The target is orotidine 5'-phosphate decarboxylase from Geobacter metallireducens.

Target sequence: MTRDQAREKVIFALDTGEFAHVQYWAETLSDKVGMYKIGKQLFTACGPAAVRMIQKFGGEVFLDLKFHDIPNTVAMASVEAARMGVKLFNLHALGGYEMMAKTVEALDKEFKGGDRAKVLAVTILTSSTEETLKDLGIEHTVPDMVVRLATLARKAGIDGVVASPREIPLIREACGSDFLIVTPGVRPSFAALNDQKRVMTPAEAVKAGSDYLVIGRPIGDAPDPAAAAELILGEIVAG

Starting minibinder sequence: SSSSSLSAKERAELRRELAELEFFLSQFERYQARMEAAEDSGEDLSARSRRMMESLARVMAKLRAKIAQIREQLA

Co-folded model of the target and the binder:
């Protein structure tokens, strides 16, 4: 793939509550990443202004608020997210079929031209364990629940899921090639931690079938973040 | 009226842009003042924070120029 195609797959995680930091990252990485993730911390601190700041530098936004509420509430919030011009946003699949289907219906009704924000489902949070599920009365394993929730999201018309690297093959098998996969938790070879835990690289995740990669500290904590981002693009291009 | 130079729709768009840029600038000025007060109290700023402040100063200069340009267009 080309460098521009690789760049479009990289989502930088804005792990800050400071509006001025949003400007700094948007400028510093403007030709190095395709999209920026705005989560609960930043959105609570700065609101839609953070989205507009990114857009002024030509960046796309993944609005990572994980909507979870009764169906009408999520549907209305989702229309507002799409009206901000974000490229991606997400909700919790645990909200159920009706919440997800009503959201898709509302988006399609509001944006009849078809060029709208894509909605992703979160399945099982990476912090969750088998014990977490058992405490909730869930008798399925984490992998079983990931597949179950992704399949339900696809049936409801959701555009894709957020999935960890190890979940990519499960999601592709259950949901096919036309379902978006957004993958956090990858680490480039230059940022490998010596903690004996094997973590998939950006290139490996793309090869496995991921459409977008969420990368935070390997870029944000690098001595030269723009150079670190460029190295990641080179690894993806090289395969 | 100035329909040959700016339509009512174009003026509204410029006013919305102006308000947004003025909001951005005010937020940056508040952050800059806070960081300067921290230095004045003897706090050492990290190298990253100093690079962020340098970047911010450059962006603020561009914002002030753009704001002035828009105000002139609306005059």
């Amino acid at each position: 793939m080309t460098r521009d195609q690789a760049r479009e797959k990289v989502i930088f995680a804005l792990d800050t509550g400071e509006f001025a930091h949003v400007q700094y990252w948007a400028e510093t990485l403007s030709d190095k990443v395709g999209m920026y993730k705005i989560g609960k911390q930043l959105f609570t601190a700065c609101g839609p202004a953070a989205v507009r700041m990114i857009q002024k530098f030509g960046g796309e936004v993944f609005l990572d608020l994980k909507f979870h509420d009764i169906p009408n509430t999520v549907a209305m919030a989702s229309v507002e997210a799409a009206r901000m011009g974000v490229k991606l946003f997400n909700l919790h699949a645990l909200g159920g079929y009706e919440m997800m289907a009503k959201t898709v219906e509302a988006l399609d009704k509001e944006f009849k031209g078809g060029d709208r924000a894509k909605v992703l489902a979160v399945t099982i949070l990476t912090s969750s364990t088998e014990e977490t599920l058992k405490d909730l009365g869930i008798e399925h394993t984490v992998p079983d629940m990931v597949v179950r929730l992704a399949t339900l999201a696809r049936k409801a018309g959701i555009d894709g899921v957020v999935a960890s690297p190890r979940e990519i093959p499960l999601i592709r098998e259950a949901c096919g090639s036309d379902f978006l996969i957004v993958t956090p938790g990858v680490r480039p070879s230059f940022a490998a931690l010596n903690d004996q835990k094997r973590v998939m690289t950006p290139a490996e995740a793309v090869k496995a079938g991921s459409d977008y990669l969420v990368i935070g500290r390997p870029i944000g904590d690098a001595p030269d973040p723009a150079a670190a981002a460029e190295l990641i693009l080179g690894e993806i291009v090289a395969g | 009226s100035s329909s040959s130079s700016l339509s009512a729709k174009e003026r509204a768009e410029l006013r919305r842009e102006l308000a947004e840029l003025e909001f951005f600038l005010s937020q940056f000025e508040r952050y800059q003042a806070r960081m300067e007060a921290a230095e004045d109290s003897g706090e050492d700023l990290s190298a990253r924070s100093r690079r962020m402040m340098e970047s911010l100063a450059r962006v603020m200069a561009k914002l002030r120029a753009k704001i002035a340009q828009i105000r002139e267009q609306l005059a």

Every structure and outcome here came from computation, and no affinity was measured.

Step 1 made two mutations in the binder, R to F at position 34 and R to Q at position 58. R34 had formed a salt bridge with the target's E18, while R58 only grazed its E27. Scoring the pair suggested poorer binding. Neither new residue held a steady contact, and the binder's R48 came off the target's Y24. Removing positive charge beside two glutamates probably hurt, though the two mutations can't be separated.

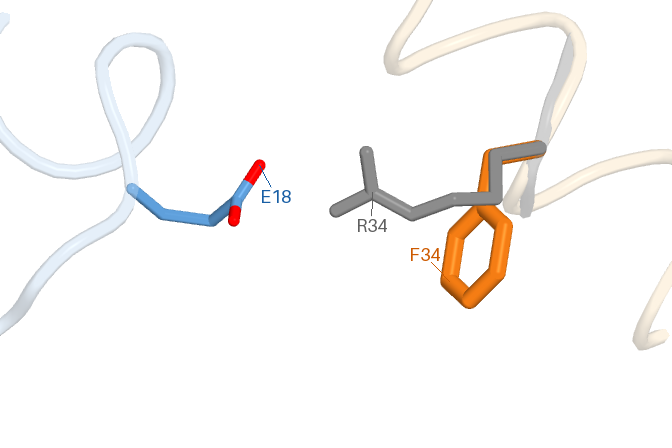
R to F at position 34 near the target's E18, with the old side chain in gray, the new one in orange and target residues in blue. The close-ups each come from a single predicted structure, whose polar contacts are dashed; the text follows the consensus of the predictions, so the two can differ.

Step 2 tried E to V at position 20. E20 had lain against the target's R52 and formed salt bridges with both R52 and K56. Predicted binding went down. Valine still touched R52 but made neither bridge, suggesting that contact alone could not replace the charge.

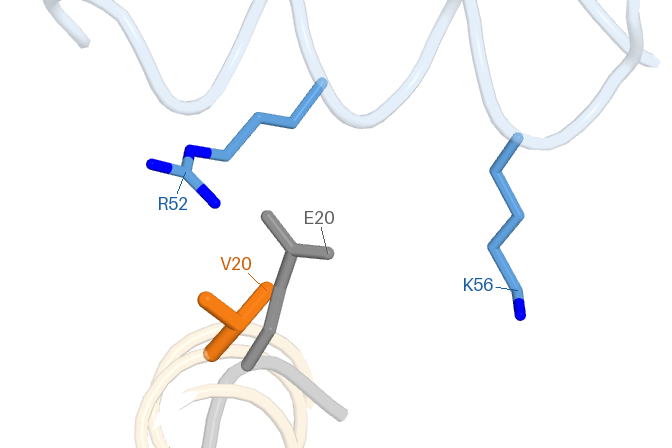
E to V at position 20, with the target's R52 and K56.

Step 3 combined E to A at position 20 with F to L at position 24. Beside E20 and its bridges, F24 had nestled among the target's F19, R52, M53 and K56. The predicted affinity declined sharply. The binder could no longer be placed reliably, perhaps because a charged anchor and a broad aromatic contact went at once.

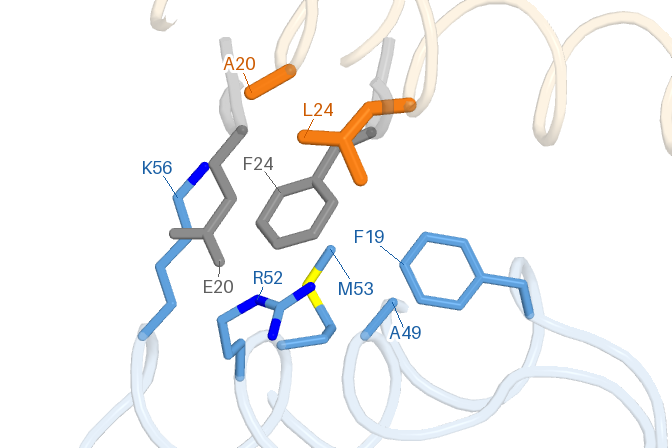
F to L at position 24 and E to A at position 20, with the target's F19, R52, M53 and K56.

Step 4 was E to Q at position 20, replacing the partner of the target's R52 and K56 with an amide. The way I saw it, this was a loss for predicted binding. Q20 only brushed R52. Glutamine has nearly the shape of glutamate, so the missing negative charge was the likely cause.

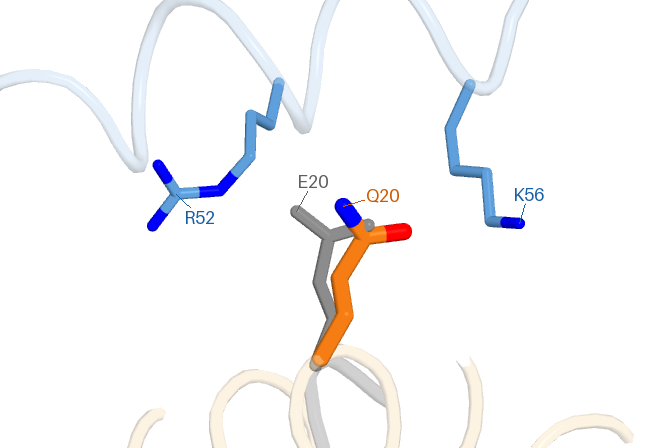
E to Q at position 20, with the target's R52 and K56.

Step 5 put a ring in place of the same bridging glutamate, with E to H at position 20. The calculation pointed to weaker binding. Histidine rested on the target's R52 without forming a salt bridge, which again suggested a need for an acid.

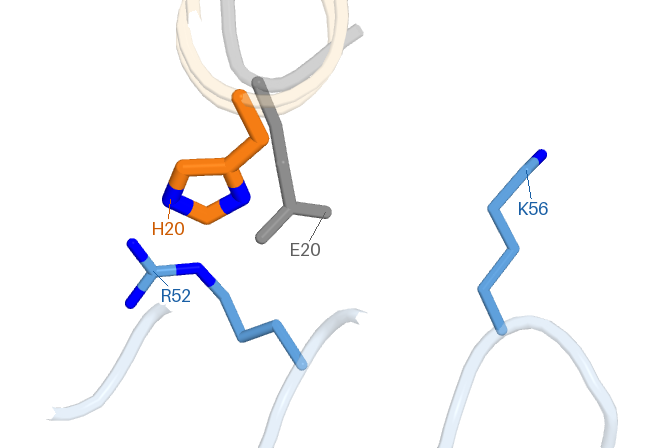
E to H at position 20, with the target's R52 and K56.

Step 6 brought E to Y at position 20, Y to L at position 31 and R to K at position 51. E20 had held its two bridges, and Y31 had covered the target's E18, A20 and H21, hydrogen bonding to H21. R51 had skimmed the target's Y24 and P223. Predicted binding fell a long way, and no trustworthy arrangement of the complex emerged. Losing the acid and Y31's ring together could explain that, but no single mutation could be blamed.

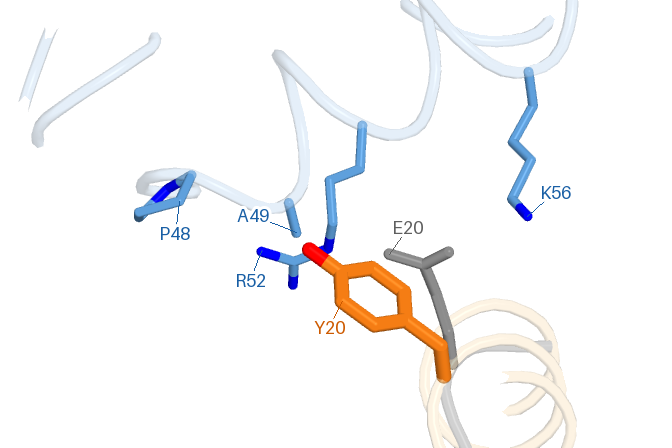
E to Y at position 20, laid onto the earlier design's pose, with the target's A49, R52 and K56.

Step 7 tested F to R at position 28, where the phenyl ring had sat against the target's F19, A20, Q23 and M53. For this variant, the expected affinity dropped steeply. The model found no convincing way to dock it. That patch is mostly nonpolar, and burying a charge there without a partner was probably costly.

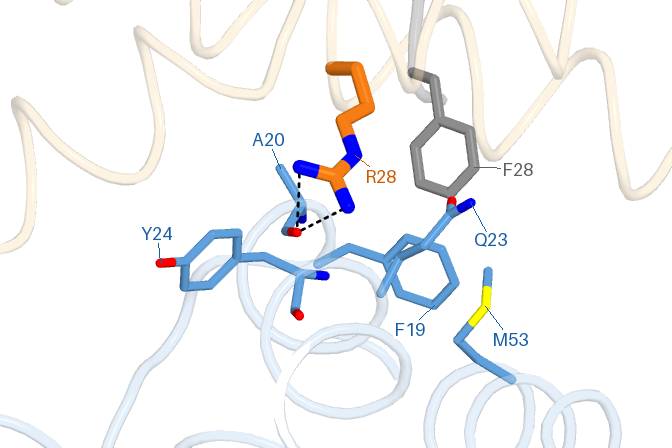
F to R at position 28, with the target's F19, A20, Q23 and M53.

Step 8 was F to L at position 28, on the same patch of F19, A20, Q23 and M53. I read this as a gain for predicted binding, and it became the running best. Leucine gave up M53 but kept the other three, while the binder's V59 reached the target's F57. A smaller hydrophobic side chain may have let the helices settle more comfortably.

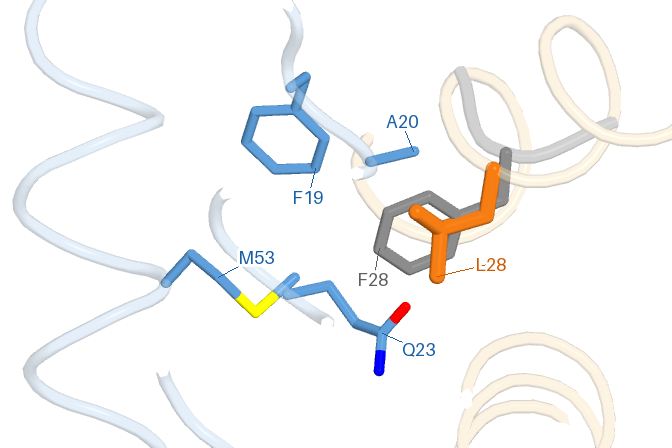
F to L at position 28, with the target's F19, A20, Q23 and M53.

Step 9, built on the L28 design, made F to Y at position 24, R to A at position 34 and L to R at position 56. F24 had contacted the target's F19, R52, M53 and K56, R34 had bridged to E18, and L56 had grazed Q23. The prediction was for much poorer binding.

The new tyrosine kept only F19 and M53, A34 made no lasting contact, and R56 just brushed A20 and Q23. The binder's Y31 left H21 and hydrogen bonded to E18, and its E17 lost a salt bridge to the target's K56. Two lost bridges and extra polarity near a nonpolar patch may all have contributed.

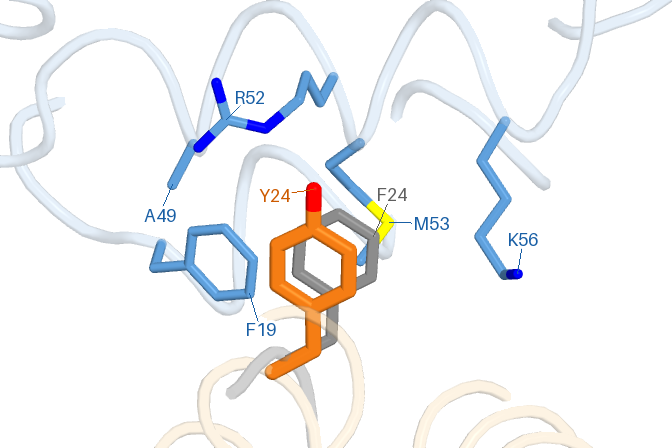
F to Y at position 24, with the target's F19, R52, M53 and K56.

Step 10 paired R to K at position 48 with M to Q at position 52. R48 had lain against the target's Y24 and W25 and hydrogen bonded to the backbone of G220 and A222. M52 had touched the target's H21 and Y24. Modelled binding stayed about put, so the running best stood.

K48 only skimmed W25 and G220, and Q52 kept just Y24. The binder's V59 picked up the target's E27, while Y31 stopped leaning on H21. The contacts didn't explain why so much could be lost so cheaply.

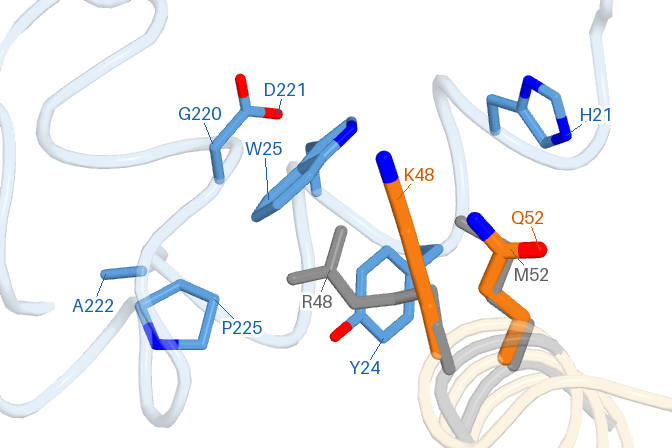
R to K at position 48 and M to Q at position 52, with the target's H21, Y24, W25, G220 and A222.

Step 11 was A to V at position 65, which had no steady contact with the target. The computed affinity held roughly steady, and the mutation was not kept. Valine made no lasting contact either, as would fit a position outside the interface.

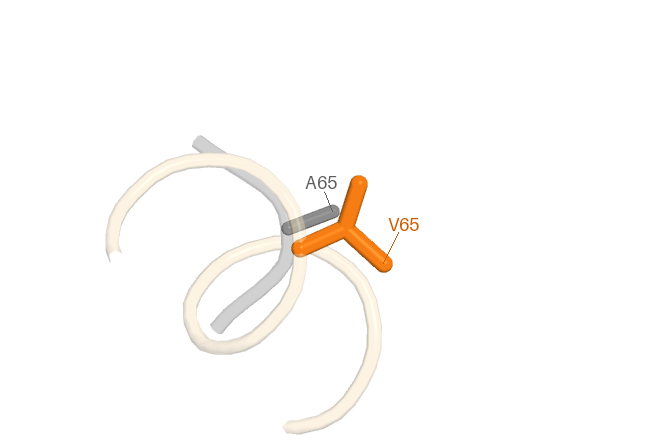
A to V at position 65, with no target residue close enough to draw.

Step 12 made R to A at position 51 and L to V at position 56. R51 had lightly touched the target's Y24 and P223, and L56 its Q23. I counted this as a predicted gain for binding, and both mutations joined the running best. A51 grazed Y24, V56 grazed A20 and Q23, and the binder's Y31 lost its hydrogen bond to H21. Trimming marginal side chains might have eased the fit, but the contacts gave no clear reason.

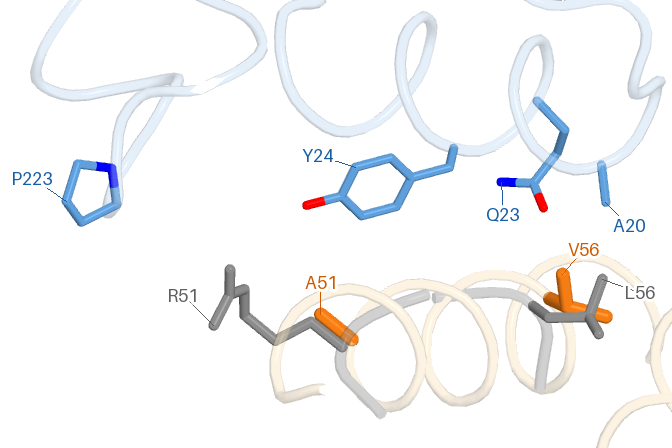
R to A at position 51 and L to V at position 56, with the target's A20, Q23, Y24 and P223.

Step 13 combined F to L at position 24, L to R at position 28 and V to E at position 59. F24 had met the target's F19, R52, M53 and K56, L28 had met F19, A20 and Q23, and V59 had rested on Q23. Scoring suggested far weaker binding, with no dependable placement of the binder. Arginine at 28 had done that alone in step 7, so it may have been enough here too.

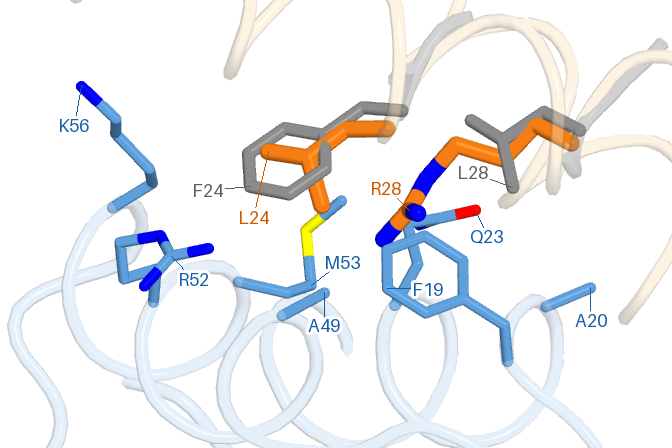
L to R at position 28 and F to L at position 24, laid onto the earlier design's pose, with the target's F19, A20, Q23 and M53.

Step 14 tried L to W at position 28, where leucine had touched the target's F19, A20 and Q23. Predicted binding went far down. Tryptophan kept those contacts and added M53, and the binder's M52 reached W25. However, F24 came off the target's R52 and E17 lost its bridge to K56. The large ring probably pushed neighboring contacts apart, which fit leucine doing better than phenylalanine here.

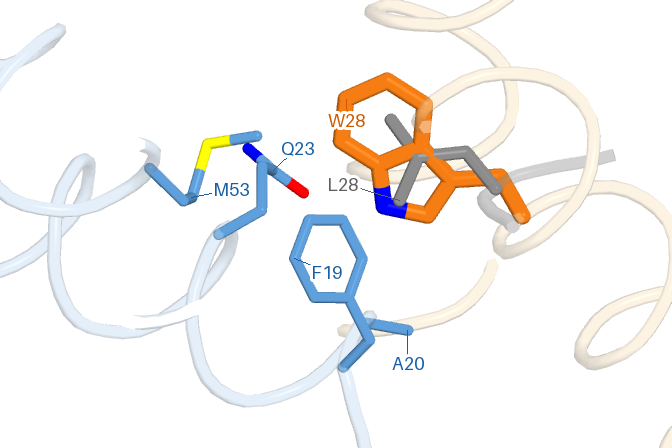
L to W at position 28, with the target's F19, A20, Q23 and M53.

Step 15 brought Q to D at position 32, V to T at position 59 and L to F at position 63. Of the old residues, only V59 had a steady contact, with the target's Q23. The predicted affinity improved, and all three mutations entered the running best.

T59 stayed against Q23 and added a hydrogen bond to it. F63 reached the target's M53 and K56, while F24 let go of K56, and D32 made no steady contact. A hydroxyl suits a glutamine's amide, and a ring suits the nonpolar stretches of methionine and lysine, so either or both could have helped.

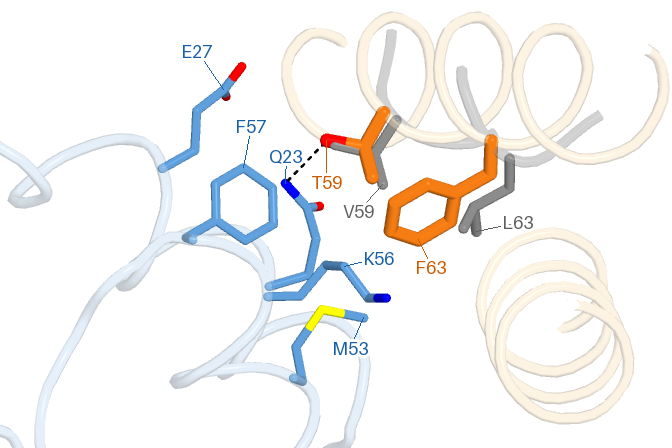
V to T at position 59 and L to F at position 63, with the target's Q23, M53 and K56.

Step 16 made A to R at position 12, E to D at position 20 and V to A at position 56. A12 had no steady contact, E20 had bridged to the target's R52 and K56, and V56 had brushed A20 and Q23. To me this was a non-event for predicted binding, and the running best stayed.

D20 kept its contact and bridge with R52 only, R12 held no contact, and A56 grazed Q23. The binder's F24 regained K56 and S55 gained a backbone hydrogen bond with Q23, while L28 came off F19 and Y31 loosened from H21. Keeping an acid at 20 probably preserved what the neutral replacements had lost.

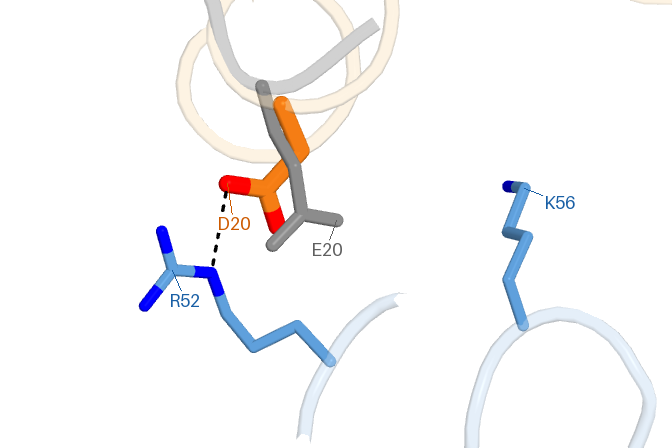
E to D at position 20, with the target's R52 and K56.

Step 17 paired F to W at position 24 with S to A at position 55. F24 had contacted the target's F19, R52 and M53, while S55 had hydrogen bonded to Q23 and E27 and touched Y24. The calculation indicated much weaker binding.

W24 added K56, and the binder's R48 and M52 picked up the target's P225 and W25, respectively. But A55 kept only its Y24 contact, and E20 lost its bridge to K56. The lost polar bonds, crowding by tryptophan, or both apparently outweighed the extra contact.

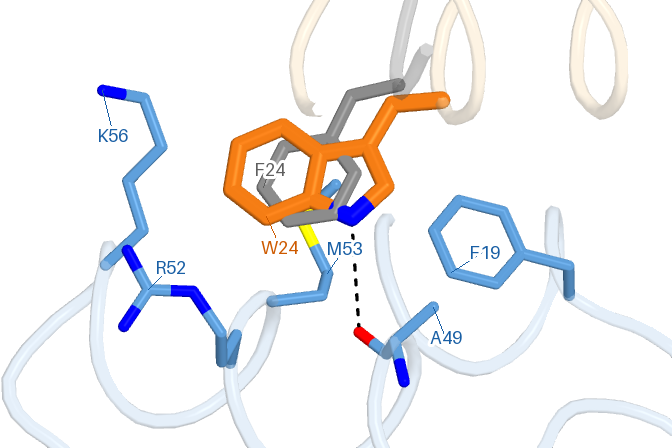
F to W at position 24, with the target's F19, R52, M53 and K56.

The best design overall came from step 15. It carried F to L at position 28, Q to D at position 32, R to A at position 51, L to V at position 56, V to T at position 59 and L to F at position 63. Its predicted binding was far better than the start's, and its interface was modelled with confidence.

Final sequence: SSSSSLSAKERAELRRELAELEFFLSQLERYDARMEAAEDSGEDLSARSRAMMESVARTMAKFRAKIAQIREQLA

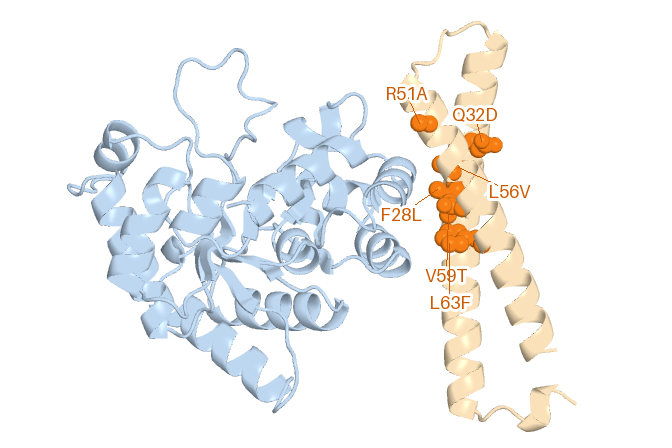
The whole final complex, with the target in pale blue, the binder in pale orange and side chains that differ from the start as orange spheres.

The predictions favored a well-fitted hydrophobic center with polar partners around it. On the binder's first helix, the clearest preferences were an acid at 20, facing the target's R52 and K56, and a medium-sized hydrophobe at 28, against F19, A20 and Q23. Phenylalanine at 24, Y31 over the target's E18, A20 and H21, and R34 opposite E18 also looked worth keeping, though they were only ever changed alongside other positions.

On the second helix, the favored design had small hydroxyl side chains at 55 and 59 for the target's Q23, with S55 and R58 also engaging E27. It had an aromatic at 63 against M53 and K56, and compact residues at 51 and 56. Positions 48, 52 and 65 tolerated the mutations tried. The predictions argued against neutralizing position 20, putting arginine or tryptophan at 28, and adding contact area at the expense of salt bridges and hydrogen bonds.